Designing a minibinder against a Bifidobacterium response regulator

Our target is a response regulator from Bifidobacterium; the sequence shown may be one domain of it.

Target sequence: MGIPEEMRGSDSGQLTLGILDNDPYAVDYLEILFKRSSAPIHVLWTTTVPRNALKLCEAEAALPQVILTDMSIPEMSGIEFAREITALYPAMKVVGITALRSPDEQDSARQAGISAVLNKDETVMNIVRTLGHVVGNDAAMYWQGPGSIIALNDTECDIFSMFAQGRTLQSIAVRLGISPATVKVHMKRAYAKLNAHSRTEAIAICIRDGLI

Starting binder: MSKEAEEVLKEFEELAKLIKELLSSYADNSEFQIYSRYKLHIMLKKLSEEYGVPEEELKELKEKMEKIIEEVMEQ

Structure prediction before any mutation:
Amino acid sequence: MGIPEEMRGSDSGQLTLGILDNDPYAVDYLEILFKRSSAPIHVLWTTTVPRNALKLCEAEAALPQVILTDMSIPEMSGIEFAREITALYPAMKVVGITALRSPDEQDSARQAGISAVLNKDETVMNIVRTLGHVVGNDAAMYWQGPGSIIALNDTECDIFSMFAQGRTLQSIAVRLGISPATVKVHMKRAYAKLNAHSRTEAIAICIRDGLI
Amino acid sequence: MSKEAEEVLKEFEELAKLIKELLSSYADNSEFQIYSRYKLHIMLKKLSEEYGVPEEELKELKEKMEKIIEEVMEQ
């Protein structure tokens, strides 16, 4: 690689991550997603309680390079959490994640020390690369994406990700700038690659393999 | 409720159908339960906070989905 090792004593291995989200399905989903996609992420802890995240960071062995936090936690918002954790650990990196498309939080997030805010619909590749850029971890920053044993192309992955979000065939076609018939051609090719016999089966395979 | 909120409600219905099929076909796999509940949470939050769907309608949608998940889990 072209990057000197002394510049990244912290980026020679997996990126260490803490996950904070008051929704237990969110923390479990993200941990499964990183594992199934073979992302270069080591999750040190997950928690649904912001005060527990602060307590976990008191132990050096549980101090992650970056914390991924939901922005809308009722007890202590992601912005409030970021203010507290960066006051205690000025080198801590915090990345927010949100279900919403609210641009108004960007300025407040930056002022609280949040390095980036991701959407919960982001691809695992974008999530991992963002985390890598924030901490300077080469493996995450240059990660090539989920395993390539099943070689779905980007269009095929996008189509099934959008179906898995509940989007209709017509909506997907419009978003991709292609005809519904062309979407169906992509689906048929993907079914053959996945050895899938229905859209639901294709989506199930994609979930298990970390493709969506 | 806006025209775009109506479109997202239609997408919610499609998501509900997917969740029912996924869990009915793969009920033993906790990963699909986790996936389903996470995506449902995201959709409900969008309906509430970005599209202004009324609270009583959101409550009905939540109850509908919980019932679907519970019915599948009993099989």
């Amino acid at each position: 690689m072209g990057i000197p090792e002394e510049m990244r004593g912290s980026d020679s291995g997996q990126l260490t991550l803490g996950i904070l989200d008051n929704d237990p399905y969110a923390v479990d989903y993200l941990e499964i997603l990183f594992k199934r996609s073979s992302a270069p992420i080591h999750v040190l802890w997950t928690t649904t309680v912001p005060r527990n995240a602060l307590k976990l960071c008191e132990a050096e062995a549980a101090l992650p390079q970056v914390i991924l936090t939901d922005m809308s936690i009722p007890e202590m918002s992601g912005i409030e959490f970021a203010r507290e954790i960066t006051a205690l650990y000025p080198a801590m990196k915090v990345v927010g994640i949100t279900a919403l498309r609210s641009p108004d939080e960007q300025d407040s997030a930056r002022q609280a020390g949040i390095s980036a805010v991701l959407n919960k619909d982001e691809t695992v590749m974008n999530i991992v690369r963002t985390l890598g850029h924030v901490v300077g971890n080469d493996a995450a920053m240059y990660w090539q994406g989920p395993g390539s044993i099943i070689a779905l192309n980007d269009t095929e992955c996008d189509i099934f990700s959008m179906f898995a979000q509940g989007r209709t065939l017509q909506s997907i076609a419009v978003r991709l700038g292609i005809s519904p018939a062309t979407v169906k051609v992509h689906m048929k090719r993907a079914y053959a690659k996945l050895n899938a016999h229905s859209r639901t089966e294709a989506i199930a395979i994609c979930i298990r393999d970390g493709l969506i | 409720m806006s025209k775009e909120a109506e479109e997202v409600l239609k997408e919610f219905e499609e998501l509900a159908k997917l969740i029912k099929e996924l869990l009915s076909s793969y009920a033993d796999n906790s990963e699909f339960q986790i996936y389903s509940r996470y995506k449902l949470h995201i959709m409900l939050k969008k309906l509430s906070e970005e599209y202004g769907v009324p609270e009583e309608e959101l409550k009905e949608l939540k109850e509908k989905m919980e019932k679907i998940i519970e019915e599948v889990m009993e099989q």

Every structure here, and every call on whether a change helps or hurts binding, is computed; none has been checked by measurement.

1. We begin with p.Tyr38Asn, in the binder's second helix. The p.Tyr38Asn variant is thought to leave this binder much less able to bind the target, so the starting design remains the current lead. Tyr38 packs against target residues Tyr25, Ala26, Tyr29 and Lys120. Asn38 keeps only the two tyrosines, and the binder shifts on the surface, with Glu11 trading target Arg167 for Arg199. A likely reason is that Asn is small and polar, and has no aromatic ring to cover this patch.

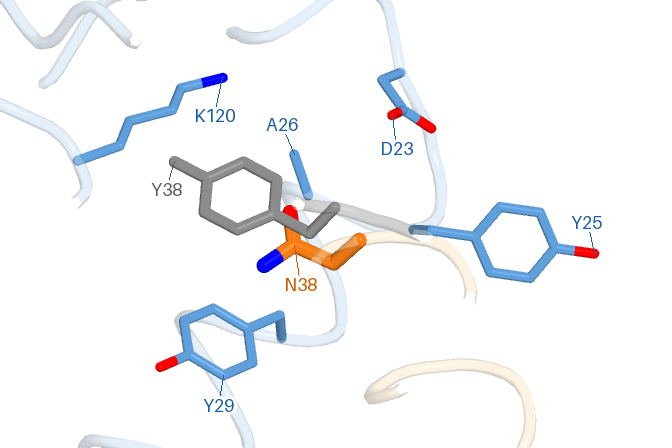
Close-up of p.Tyr38Asn, with the old side chain in gray, the new one in orange and target residues, including Tyr25, Ala26, Tyr29 and Lys120, in blue. Each close-up shows one of several predicted models, with close polar atoms joined by dashes; the description keeps to bonds found in a majority of the models.

2. The next mutant is p.Glu11Asn, in the binder's first helix. The p.Glu11Asn variant should bind the target far less tightly than the current lead, which we keep. Glu11 packs on target Gly166 and Arg167 and forms a salt bridge with that arginine. Asn11 makes only slight contact with target Arg199, and the pose moves: binder Leu18 leaves target Ala164 and Ile203 and meets Glu201 instead. Asn is neutral, so it can't replace the salt bridge, and that probably contributes.

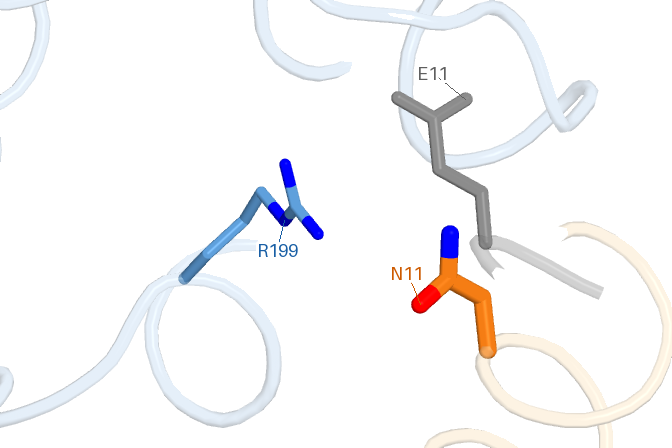
Close-up of p.Glu11Asn, with the old binder laid onto the new pose and target Arg199 drawn.

3. Now p.Tyr51Arg, towards the end of the second helix. Should p.Tyr51Arg be made, recognition of the target is predicted to deteriorate sharply, and the lead is unchanged. Tyr51 hydrogen-bonds to target Arg101. For Arg51 the model offers no placement we can trust, so there are no new contacts to read. One plausible factor is that the change removes both the aromatic ring and the hydroxyl of tyrosine.

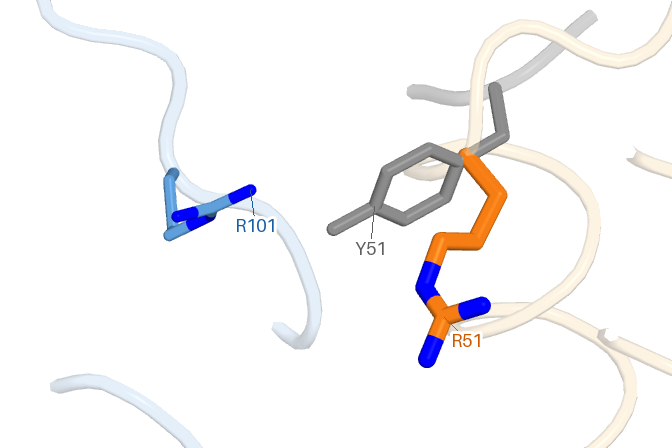
Close-up of p.Tyr51Arg, with the variant laid onto the earlier design's pose and target Arg101 drawn.

4. We return to position 38 with p.Tyr38Leu. The p.Tyr38Leu variant is thought to leave this binder less able to bind the target, though the predicted drop is smaller than with Asn. The lead stays put. Leu38 still packs on target Ala26 and Tyr29 but loses Tyr25 and Lys120, and binder Glu21 loses its packing against target Thr200. Leucine is greasy enough, but like Asn it lacks the broad ring, which may be what this patch rewards.

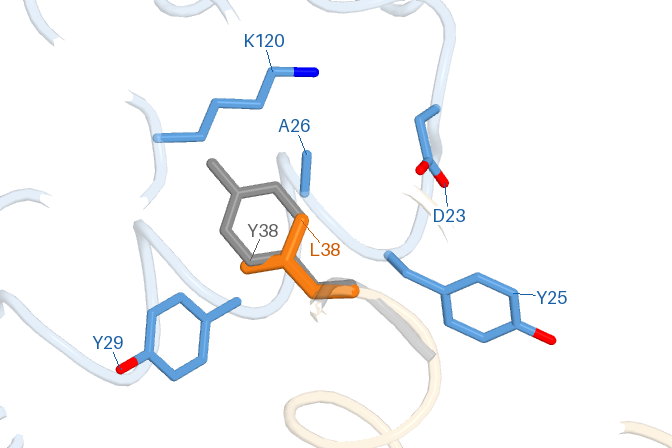
Close-up of p.Tyr38Leu, with target residues including Tyr25, Ala26, Tyr29 and Lys120.

5. Position 51 comes up again, this time as p.Tyr51Ile. The p.Tyr51Ile variant should bind the target far less tightly than the current lead, so nothing is carried forward. The tyrosine's hydrogen bond to target Arg101 is what we have to lose, and once more the model can't place the mutant reliably. Isoleucine has neither ring nor hydroxyl, and the same is true of arginine, so losing the tyrosine's own chemistry is a reasonable guess for both.

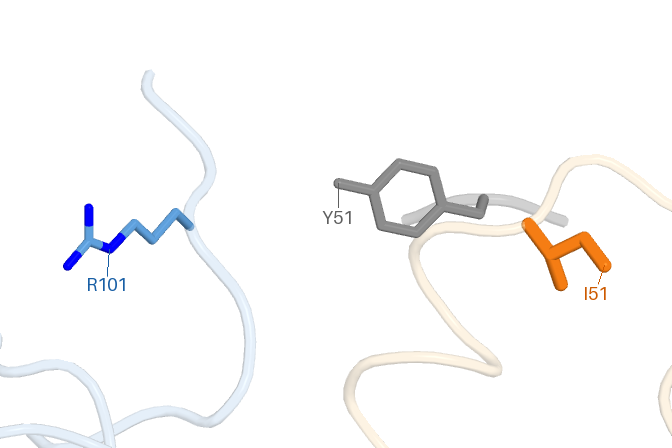
Close-up of p.Tyr51Ile, with the variant laid onto the earlier design's pose and target Arg101 drawn.

6. Next is p.Glu31Leu, near the start of the second helix. Should p.Glu31Leu be made, recognition of the target is predicted to improve, and this mutant becomes the current lead. Glu31 packs on target Ile32 and has a salt bridge with target Arg36. Leu31 gives up that salt bridge and packs on Tyr29, Arg36 and Ile207 of the target. The inference is that a nonpolar side chain suits these largely hydrophobic neighbors better than a charged one, even at the price of an ion pair.

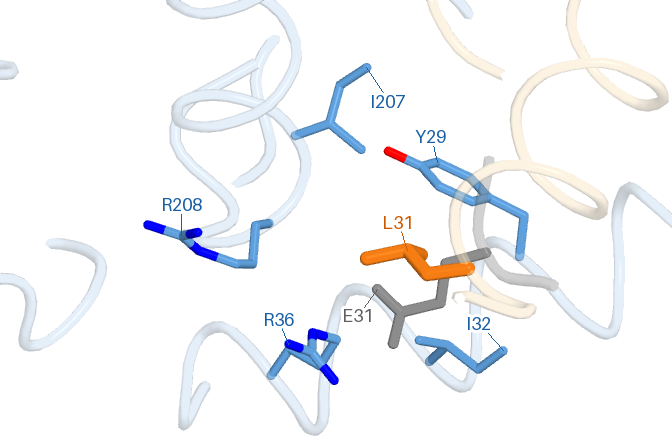
Close-up of p.Glu31Leu, with target residues including Tyr29, Ile32, Arg36 and Ile207.

7. With Leu31 in place, we look at p.Glu11Asn a second time. The p.Glu11Asn variant is thought to leave this binder less able to bind the target, so the Leu31 design remains the lead. Here Asn11 stays at the site: it packs on target Gly166 and its side chain hydrogen-bonds to that residue's backbone. What goes is the contact with target Arg167, salt bridge included, while binder Glu50 loses its packing on target Leu100. Again, the missing negative charge is the likeliest explanation.

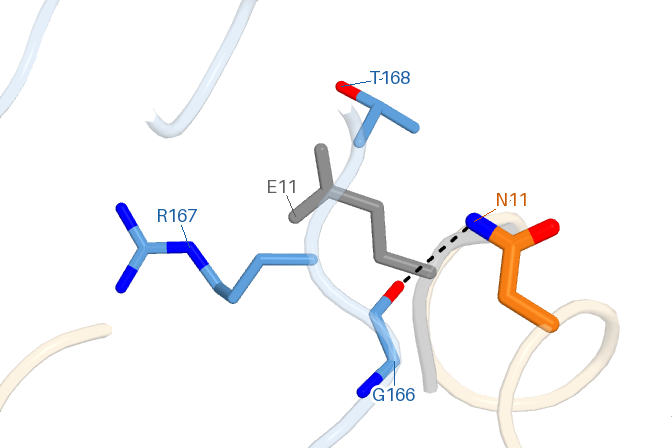
Close-up of p.Glu11Asn in the Leu31 design, with the old binder laid onto the new pose and target Gly166, Arg167 and Thr168 drawn.

8. The change now is p.Glu50Lys, near the end of the second helix. The p.Glu50Lys variant should bind the target less tightly than the current lead, which carries on as it was. Glu50 packs on target Leu100 and Arg101, and its side chain hydrogen-bonds to the backbone of Arg101. Lys50 holds no lasting contact with the target, and binder Lys46 ends up near target Arg167, positive beside positive. A lysine facing Arg101 would probably be repelled, which fits the loss.

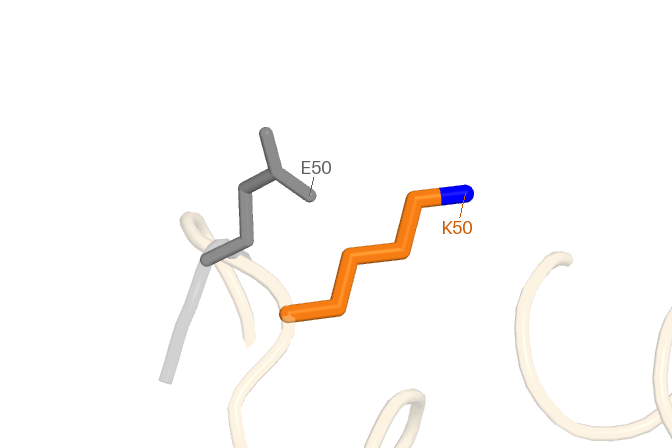
Close-up of p.Glu50Lys, with the old binder laid onto the new pose and no target residue close enough to be drawn.

9. Back on the first helix, the mutant is p.Glu21Lys. Should p.Glu21Lys be made, recognition of the target is predicted to deteriorate badly, and the lead doesn't move. Glu21 packs on target Thr200 and hydrogen-bonds to it. With Lys21, the model gives no dependable pose, so we can't say where the lysine goes. The change does reverse the charge at a contacting position, and that may be enough to upset it.

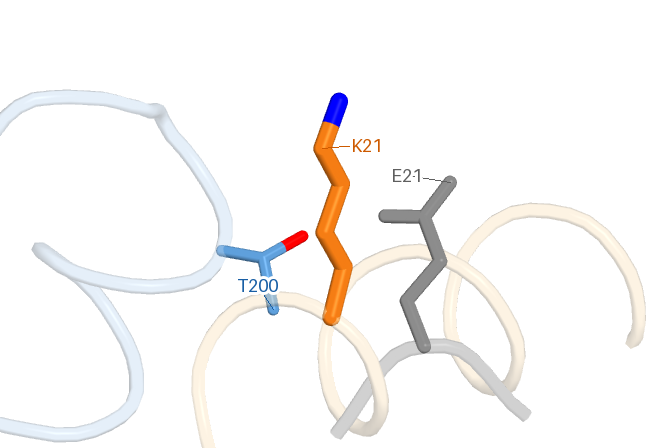
Close-up of p.Glu21Lys, with the variant laid onto the earlier design's pose and target Thr200 drawn.

10. In the second helix, we try p.Arg37Leu. The p.Arg37Leu variant is thought to leave this binder much less able to bind the target, and we hold on to the current lead. Yet Arg37 packs on target Tyr25, and so does Leu37. Binder Tyr35 even gains a side-chain hydrogen bond to the backbone of target Ala164. The contacts, then, don't account for the size of this predicted loss, and it is best left unexplained.

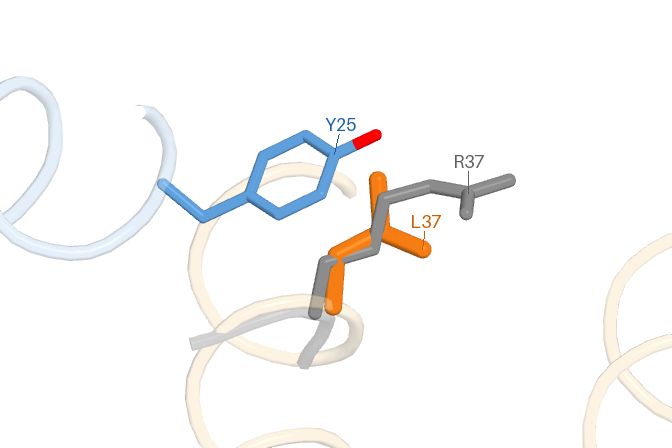
Close-up of p.Arg37Leu, with target Tyr25 drawn.

11. The following mutant is p.Glu14Pro, within the first helix. The p.Glu14Pro variant should bind the target far less tightly than the current lead, so it goes no further. Both Glu14 and Pro14 pack on target Gly166. The differences lie next door, where binder Glu11 loses its packing on Gly166 and its salt bridge with target Arg167. Proline fits poorly inside a helix, so the damage may well come through the binder's own shape.

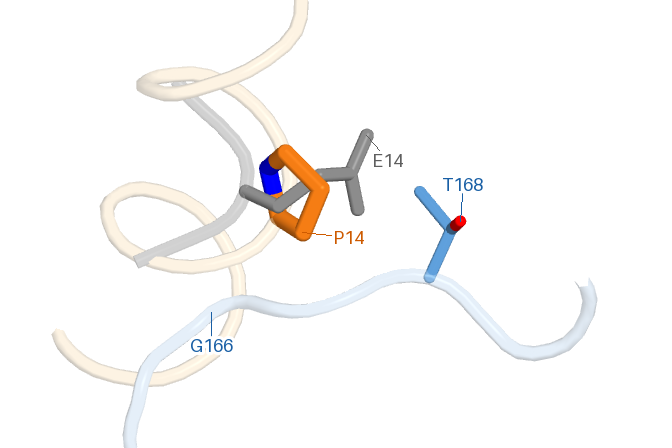
Close-up of p.Glu14Pro, with target Gly166 and Thr168 drawn.

12. One residue along sits p.Leu15Phe. Should p.Leu15Phe be made, recognition of the target is expected to continue essentially unaltered, and the current lead is retained. Leu15 only grazes target Ala164 and Gly166, and Phe15 does little more, adding a light touch on Gln165. Elsewhere, binder Lys45 swaps its salt bridge with target Asp70 for packing on Leu100. A side chain at the margin probably has little say, whatever its size.

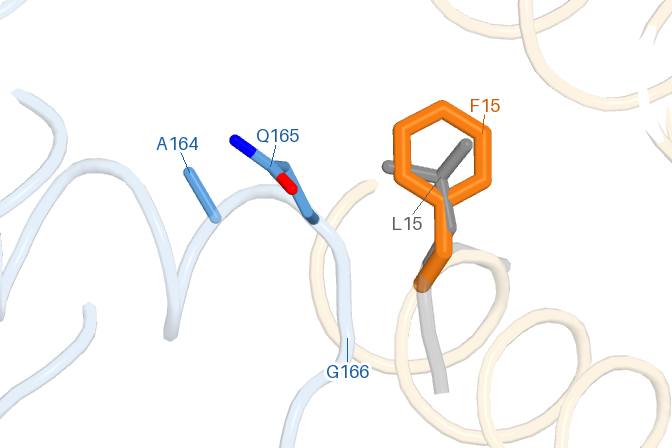
Close-up of p.Leu15Phe, with target Ala164, Gln165 and Gly166 drawn.

13. Still on the first helix, we have p.Leu18Lys. The p.Leu18Lys variant is thought to leave this binder much less able to bind the target, and the lead stands. In that lead, Leu18 packs on target Ala164, Thr200 and Ile203. Lys18 comes back without a credible pose. Putting a positive charge where a greasy side chain meets alanine and isoleucine is the probable trouble.

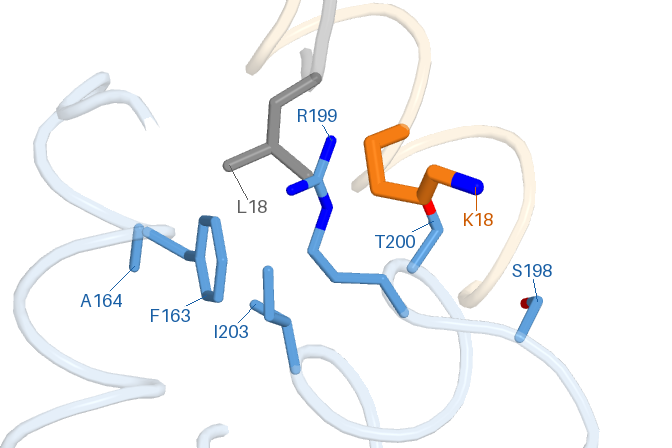
Close-up of p.Leu18Lys, with the variant laid onto the earlier design's pose and target residues including Ala164, Thr200 and Ile203.

14. Over to the second helix for p.Tyr35Ile. The p.Tyr35Ile variant should bind the target far less tightly than the current lead, which we keep. Tyr35 packs on target Tyr29 and Ile207. The model finds no convincing arrangement for Ile35. Isoleucine is hydrophobic too, so greasiness alone doesn't seem to satisfy this spot; the lost aromatic ring is a fair suspect.

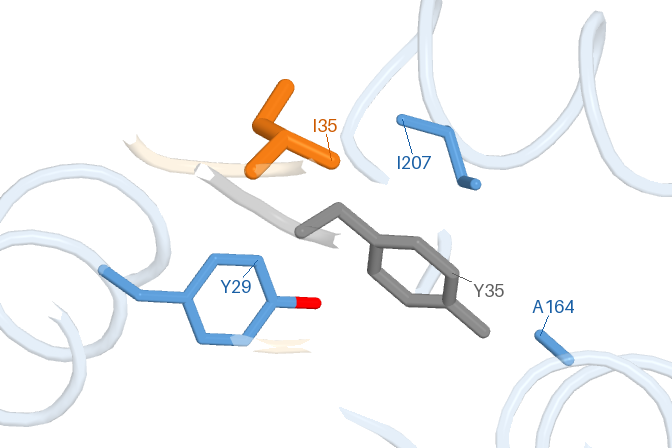
Close-up of p.Tyr35Ile, with target Tyr29, Ala164 and Ile207 drawn.

15. Position 50 gets another look, as p.Glu50His. Should p.Glu50His be made, recognition of the target is predicted to hold about level, and the lead is not replaced. His50 keeps the packing on target Leu100 but drops Arg101, including the hydrogen bond to its backbone. Binder Tyr51 now packs on Leu100 as well. Histidine is often neutral, so it may escape the repulsion a lysine would feel here.

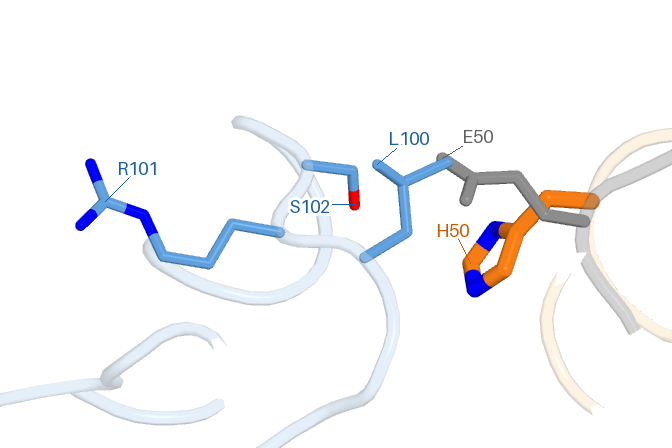
Close-up of p.Glu50His, with target Leu100, Arg101 and Ser102 drawn.

16. Then p.Lys46Arg, also in the second helix. The p.Lys46Arg variant is thought to leave this binder better able to bind the target, and it becomes the current lead, with Leu31 still aboard. Lys46 packs on target Ala99 and has a salt bridge with target Asp121. Arg46 keeps the salt bridge, hydrogen-bonds through its side chain to the backbone of Ala99, and packs on target Arg101 despite the like charges. Arginine's larger, hydrogen-bond-rich head group plausibly allows the extra contacts.

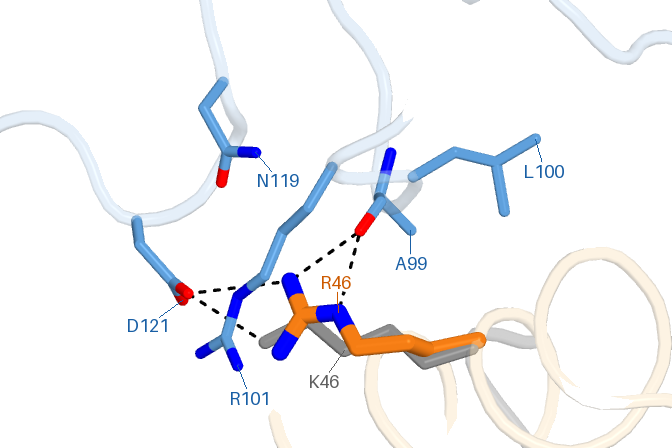
Close-up of p.Lys46Arg, with target residues including Ala99, Arg101 and Asp121.

17. Right beside it is p.Lys45Glu. The p.Lys45Glu variant should bind the target about as well as the current lead, so the lead is kept. Lys45 has a salt bridge with target Asp70, hydrogen-bonds to the backbone of Ser72, packs on Ala99 and lies near the like-charged Lys120. Glu45 still packs on Ala99 and hydrogen-bonds to Ser72, but now sits near Asp70 with the same charge. Perhaps leaving Lys120's neighborhood offsets the lost ion pair.

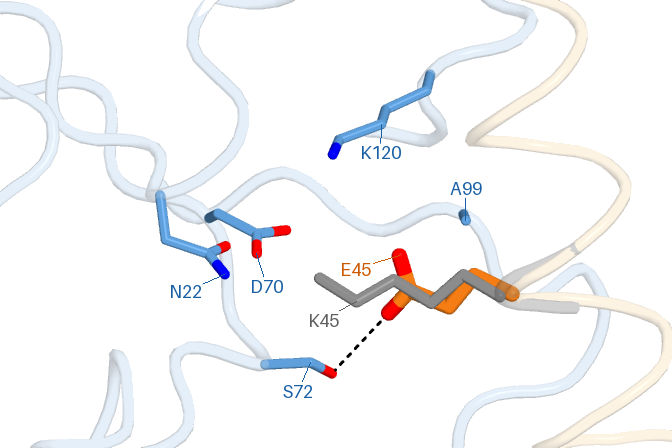
Close-up of p.Lys45Glu, with target residues including Asp70, Ser72, Ala99 and Lys120.

That makes p.Glu31Leu + p.Lys46Arg the overall best, predicted to bind far better than the starting design.

Final binder: MSKEAEEVLKEFEELAKLIKELLSSYADNSLFQIYSRYKLHIMLKRLSEEYGVPEEELKELKEKMEKIIEEVMEQ

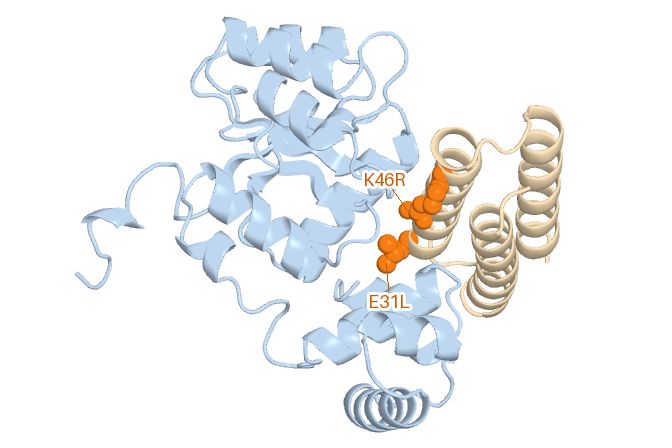
The whole final complex, with the target in pale blue, the binder in pale orange and the side chains that differ from the start as orange spheres.

So what does this target want from a binder? The predictions favor a hydrophobic center with charges placed around it. Leucine does well at binder positions 18 and 31, against target residues such as Ala164, Ile203, Tyr29 and Ile207; lysine at 18 is predicted to be costly. Tyrosine is favored at 35 and 38, where the smaller or non-aromatic replacements tried all lose ground. Tyr51 also looks worth keeping, though its contact with target Arg101 is not a steady feature of the final model, so its role is less clear.

Around that center, charge has to match its surroundings. An acid at 11 suits target Arg167, and glutamate at 21 is preferred to lysine beside Thr200. Arginine at 46 is favored over lysine, near Ala99 and Asp121. Position 50 accepts glutamate or histidine but not lysine, close to Arg101. Arg37 should stay, even if the contacts don't tell us why. Positions 15 and 45 look tolerant of the single swaps tried. And proline is best kept out of the first helix at position 14, where the contact survives but the predicted binding does not.